# Antibody variants against a Paenibacillus FeS cluster biogenesis domain-containing protein

Target, the FeS cluster biogenesis domain-containing protein from Paenibacillus (residues unprefixed): MYIHLTDAAAERLSSYDLAEGERFRLVYDAEGCGCAVSGVAALWLTNAPESDEREAQTNVGNVSIAYLQRHEVFFEDRLRLDYNPERRAFRLSSNGQIYGNGIDVIDRRAALRTPADAPR

Starting antibody Fv (heavy chain H: and light chain L:, each numbered sequentially): VH: EVQLVQSGAEVKKPGASVKVSCKASGYTFLPHLIHWVRQAPGQGLEWIGGINPGFDEPIYRRKFQGRVTMTADTSTSTVYMELSSLRSEDTAVYYCARRFKDSFDYWGQGTLVTVSS VL: DVQVTQSPSSLSASVGDRVTITCRSSQSTDNPWGKNSLSWYLHKPGKAPQLLIYEISKRASGVPDRFSGSGSGTDFTLTISSLQPEDFATYYCMQVVDLVYTFGQGTKVEIK

Backbone model:
């Protein structure tokens, strides 16, 4: 999978100060059944690895986007990711279709919950 | 074998709407896109738009934006195109077609829509 | 607006002739997130269009070897090496660029 980042998209994703083990993941988020009946493209910020996770190729070296091998069938092999600063949302498309116009980064990281785990 | 079977011919008055169905069979419906193309009498082929049933994300030619709606029912492997505010120049044969590598590899039989007063 | 222009608009030919149809676009298909997104179709009255060539030069399943496609950038060609009786039809190219699918105006191939 190749994802071409526009300058705006690359700048937006680079603005996250990612810790070790944190990454962006392109997902197909289907509702309810475990079959892909109807779903949405989403970008997750995650710190939980998945066994079928793969790295997408991009045009920028300082931004990494992963995807799940089980989701690959829902996407084309060459994609474009753009960012609209006014709407604060990403658009994911290929040459011939749009996957989503209002894609936000969804934070799925496990958070520290107790005062003992929080930085002082 | 891949088949796209469209609903029958329609006769409409100006200002009405038409909804044409396209039922797919002989392949895995997802993740394949269905597009719509028309040909008015004496004219060439004209792309209207398309839909990815897996993402429910239609794209429309700008000329049709606001008048066309494409939907999918994955339980019946059927795509619909609705064109509203019909005019006489919308008289055409409407085709559904399956997208394959930015081309259209299988086509429905066509649906004649006639708009007359 | 992408413009796609075919030449000629029509031609007369005999069975056995070599036929060349050109397609010219105002915009290239060679972009980093795209592929060679130009295709060719055959269309006969009363029938659905038929895909002949996809990705500039790849023949669709069941399409005879006499059909070939070539080109790059903005200029593309469909060649029929030896015209057969079933090849008298209207031919269309189509380009896809940034979510826009654009057909050429068509080329009618008629029997001489």

All structures and binding outcomes here are computed predictions, and none comes from an assay.

## Loops facing target G96, I98 and H4

The first design carries L:Y101→R in CDR-L3, where the tyrosine lies against G96 and hydrogen-bonds to its backbone. The predicted effect on binding, relative to the starting parent, is a large reduction. No reliable pose emerges, so the arginine's contacts are unknown. A flexible, charged chain is probably a poor substitute for a ring resting on glycine.

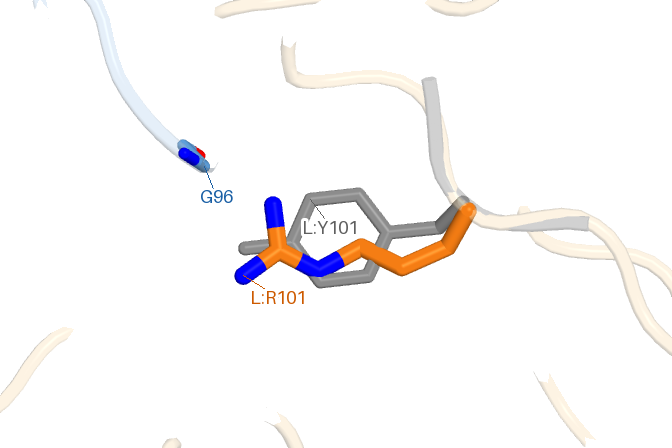
L:Y101→R beside G96, overlaid on the parent's pose, with the old side chain gray, the new one orange and target residues blue. In every panel, a dashed line is a polar contact in that particular model; only those that persist from model to model count as bonds in the text.

In CDR-H2, H:E57→V replaces a glutamate that touches I98 and Y99. The binder is now predicted to engage the target more readily, and this design becomes the parent. Valine contacts only I98, so the benefit plausibly comes from removing a charge beside a hydrophobic side chain.

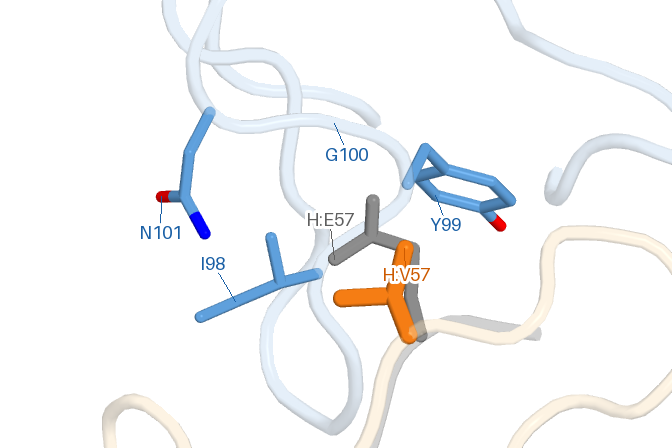
H:E57→V with target I98, Y99, G100 and N101.

L:W33→S changes a CDR-L1 tryptophan that rests on H4 and R80. Once it is made, the modelled interaction is undermined, and the tryptophan stays. Serine only grazes R78 and is presumably too small to cover the surfaces that histidine and arginine offer a ring.

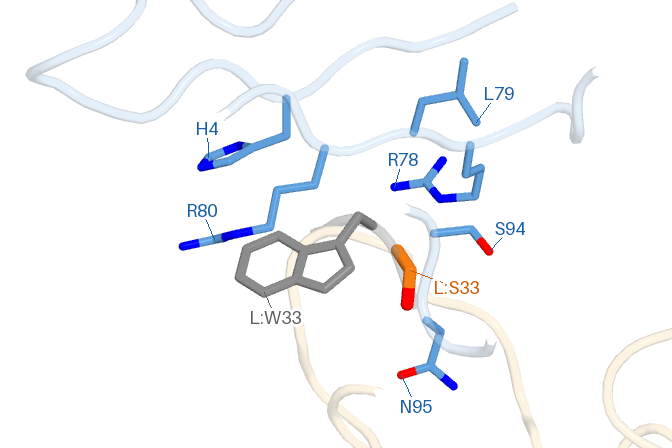
L:W33→S among target H4, R78, L79 and R80.

## Around target N95, G96 and Q97

L:Y101→W puts a larger ring in place of the tyrosine that covers and hydrogen-bonds to G96. In this design, predicted recognition is poorer than in the parent. Tryptophan keeps both interactions, but N95 loses its hydrogen bond from H:D102 and its packing with L:V96. The extra bulk may disturb the neighboring fit.

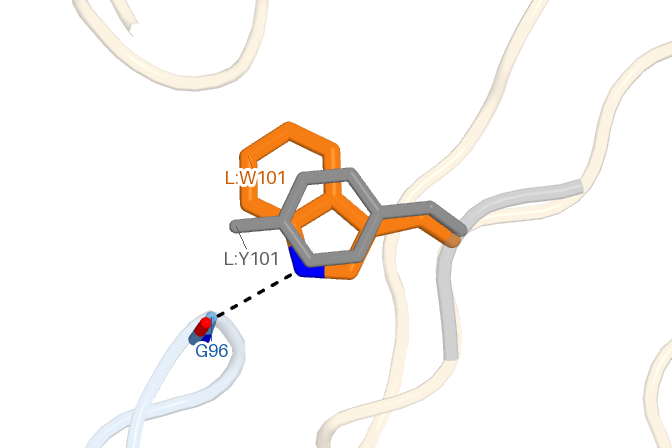
L:Y101→W next to target G96.

L:V96, also in CDR-L3, both presses against N95 and hydrogen-bonds to it through the backbone. Upon L:V96→A, the complex is expected to form less readily. The hydrogen bond survives while the packing disappears, which suggests that valine's branched side chain makes its own contribution.

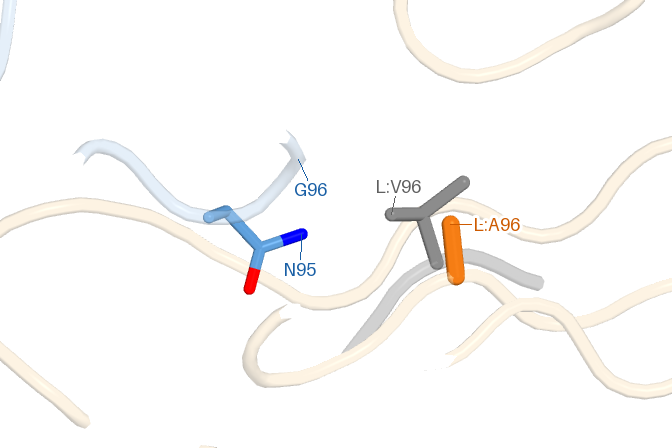
L:V96→A with target N95 and G96.

H:N52→E alters a CDR-H2 asparagine that hydrogen-bonds to Q97. Computationally, this design binds far less favorably than the parent. Glutamate hardly reaches Q97, H:G54 loses its backbone hydrogen bonds to Y28 and G39, and H:F55 leaves F74. A longer, charged residue here appears to unseat the adjoining loop.

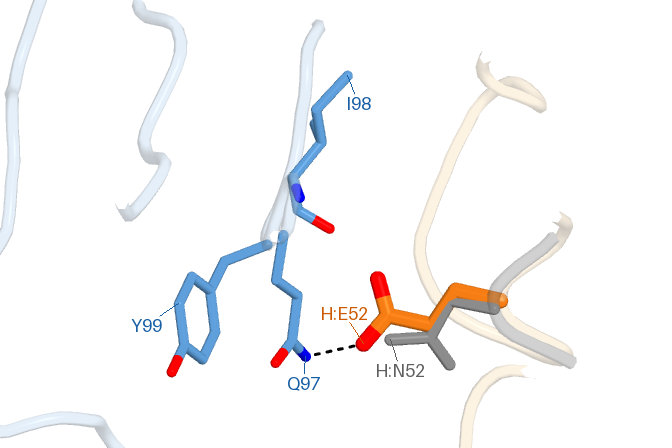
H:N52→E near target Q97, I98 and Y99, with the parent overlaid on the new pose.

In CDR-H1, H:L33→T exchanges a leucine lying against Q97 for a smaller, polar residue. Its predicted effect is to improve binding, and the mutation is carried forward. Threonine still touches Q97, while new packing appears between H:N52 and Q97 and between L:W33 and N95. The shorter side chain may let neighboring loops settle closer.

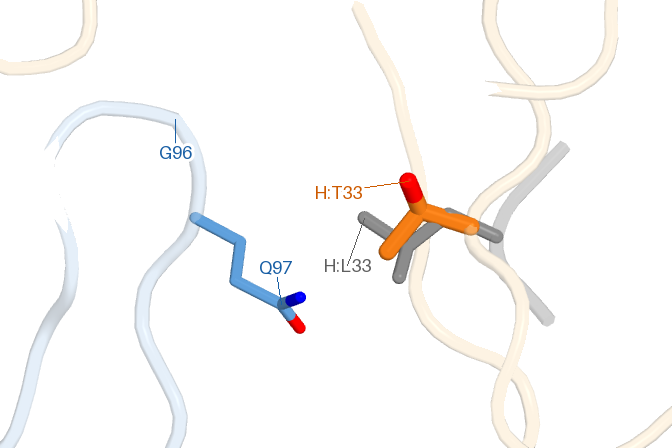
H:L33→T with target G96 and Q97.

L:G34→N adds a side chain to a CDR-L1 position that only brushes N95. The binder is predicted to hold the target about as before, so the parent is retained. Asparagine now lies against N95, but the two packing contacts just gained are lost, as is that of L:P32 with H4. These changes may offset one another.

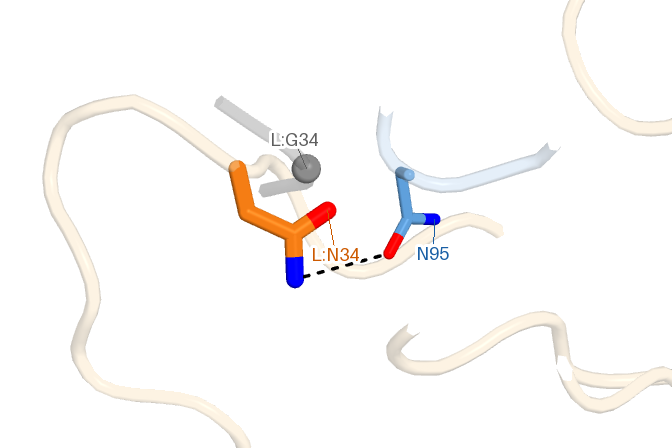
L:G34→N beside target N95.

H:N52→S shortens the asparagine, which in this parent both hydrogen-bonds to Q97 and rests against it. Once the mutation is made, the computed interaction is strengthened, and the design becomes the parent. Serine keeps the hydrogen bond. In addition, H:L30 reaches F74, the H:P53 backbone hydrogen-bonds to S38, and H:R99 hydrogen-bonds to Q97. Taken with the glutamate result, this suggests a tight space best suited to a small, neutral hydrogen-bonding group.

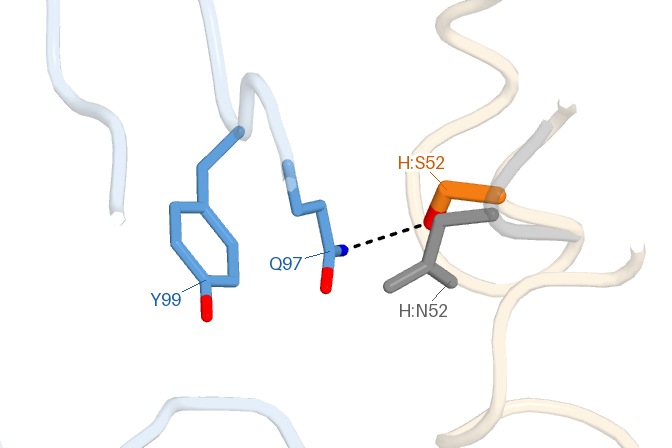
H:N52→S with target Q97 and Y99.

L:V97→Y enlarges a CDR-L3 residue in marginal contact with N95. Predicted recognition is about equal to that of the parent, which is kept. Tyrosine likewise only skims N95. A salt bridge appears between L:D98 and R80 but brings no evident benefit.

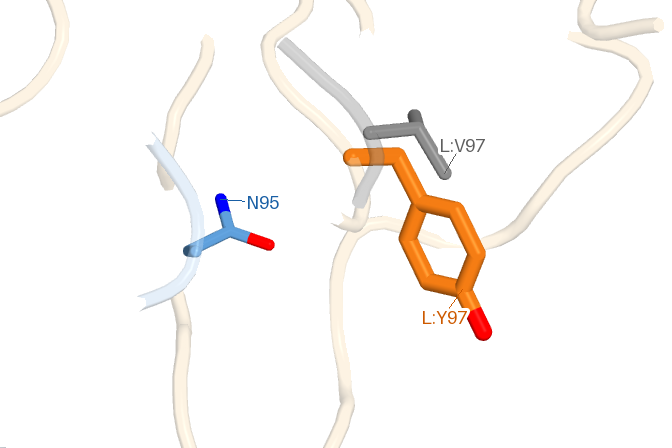
L:V97→Y near target N95.

## Target I98 and the aromatic patch

L:L99 in CDR-L3 lies along G96, Q97 and I98 and shares a backbone-to-backbone hydrogen bond with N95. Upon L:L99→I, the complex is expected to form about as readily, and leucine stays. Isoleucine reproduces all these contacts, so the site seems to accept either branching pattern.

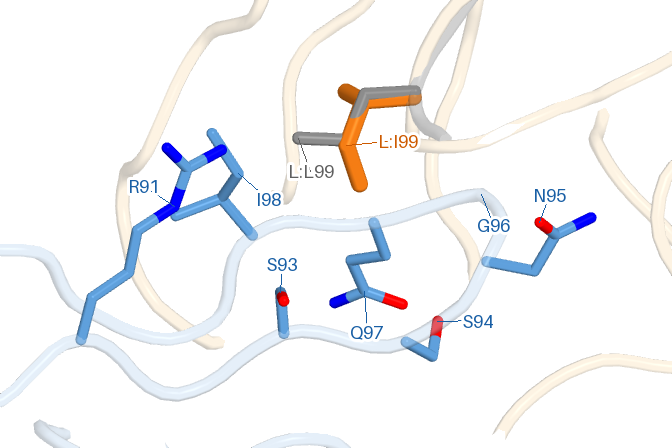
L:L99→I alongside target N95, G96, Q97 and I98.

H:V57→M lengthens the CDR-H2 side chain that touches I98. Computationally, this design binds comparably to the parent, and valine is retained. Methionine keeps I98 and also reaches G100. Across the residues tried here, being nonpolar appears to matter more than length.

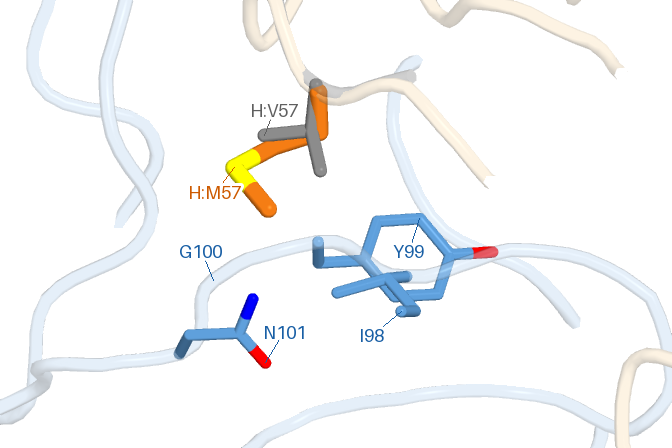
H:V57→M with target I98, Y99, G100 and N101.

H:F55→L replaces the CDR-H2 ring that sits among Y28, V40, A41, F74, F75 and Y99. The predicted effect is to reduce binding relative to the parent. Leucine holds only Y28, V40 and Y99. Nearby, H:L30 loses F74, and H:P31 loses both V73 and F74. This largely aromatic patch probably needs the full ring, which may also help keep CDR-H1 against the target.

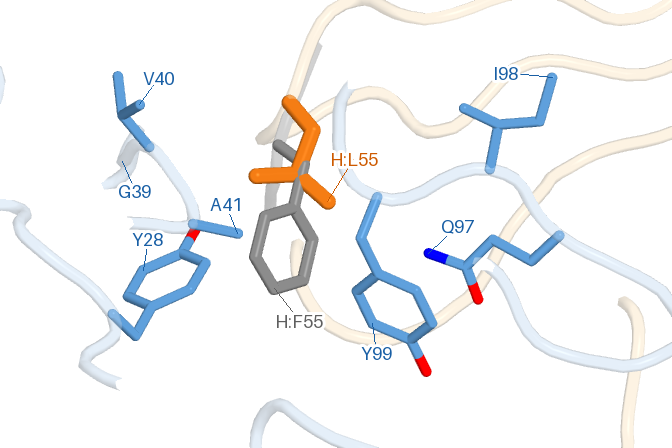
H:F55→L among target Y28, V40, A41 and Y99.

## The CDR-L1 side

L:N31→R places a long, positive side chain where asparagine scarcely meets N95. In this design, modelled recognition roughly matches that of the parent, and the mutation is not kept. Arginine makes equally little contact, as suits a peripheral position. A new backbone-to-backbone hydrogen bond between L:W33 and N95 makes no clear difference.

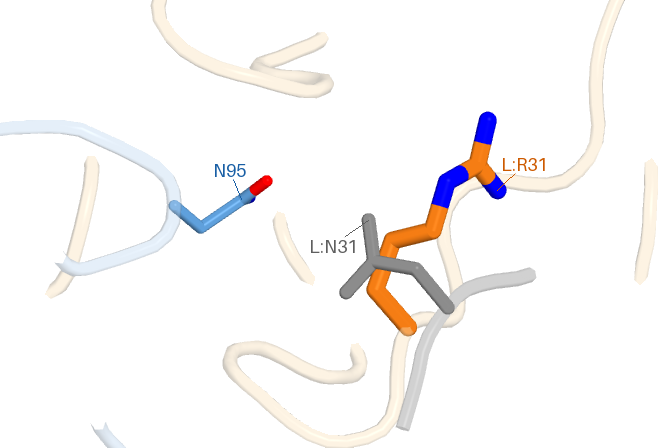
L:N31→R near target N95.

L:W33→Y substitutes a smaller ring for the tryptophan, which now covers H4, L79 and R80. The binder is predicted to engage the target much as before, and the parent stands. Tyrosine gives up L79 but keeps H4 and R80, both of which serine loses. An aromatic face on those two residues therefore seems sufficient.

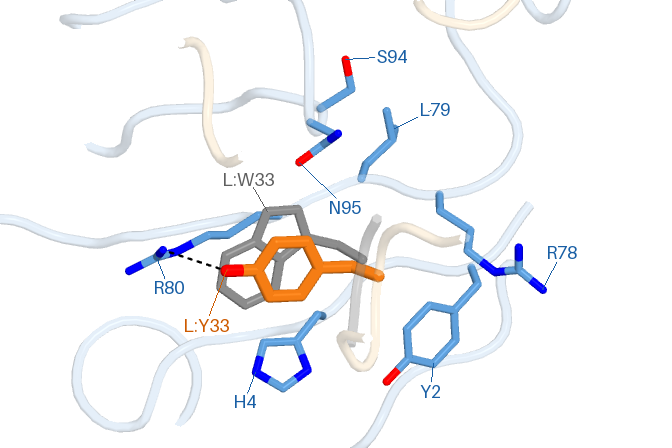
L:W33→Y among target H4, R78, L79 and R80.

## The whole interface

The best design of the series combines H:L33→T, H:N52→S and H:E57→V with the unchanged light chain. It is predicted to bind far better than the starting design, and its interface is modelled with confidence.

Its sequence: VH: EVQLVQSGAEVKKPGASVKVSCKASGYTFLPHTIHWVRQAPGQGLEWIGGISPGFDVPIYRRKFQGRVTMTADTSTSTVYMELSSLRSEDTAVYYCARRFKDSFDYWGQGTLVTVSS VL: DVQVTQSPSSLSASVGDRVTITCRSSQSTDNPWGKNSLSWYLHKPGKAPQLLIYEISKRASGVPDRFSGSGSGTDFTLTISSLQPEDFATYYCMQVVDLVYTFGQGTKVEIK

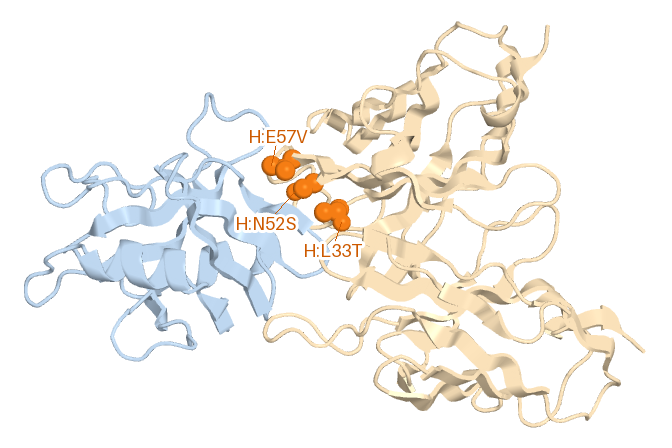
The final complex, with the target pale blue, the binder pale orange and the side chains that differ from the start as orange spheres.

The predictions favor a binder that grips the target segment from N95 to I98 while filling the patch around Y28, F74, F75 and Y99. For that patch, they prefer phenylalanine to leucine at H:55. Around Q97 they favor small, neutral polar residues, threonine at H:33 and serine at H:52, and against I98 a nonpolar valine or methionine at H:57.

In the light chain, the predictions favor tyrosine at L:101 over G96, valine at L:96 against N95, and leucine or isoleucine at L:99. H4 and R80 are best met by an aromatic ring at L:33. The mutations tried at the lightly engaged L:31, L:34 and L:97 offer no computed gain.

The changes to avoid most are arginine at L:101 and glutamate at H:52, both long, charged residues at closely fitted positions. Smaller predicted penalties follow from enlarging L:Y101 to tryptophan, or from trimming H:F55 to leucine, L:V96 to alanine or L:W33 to serine.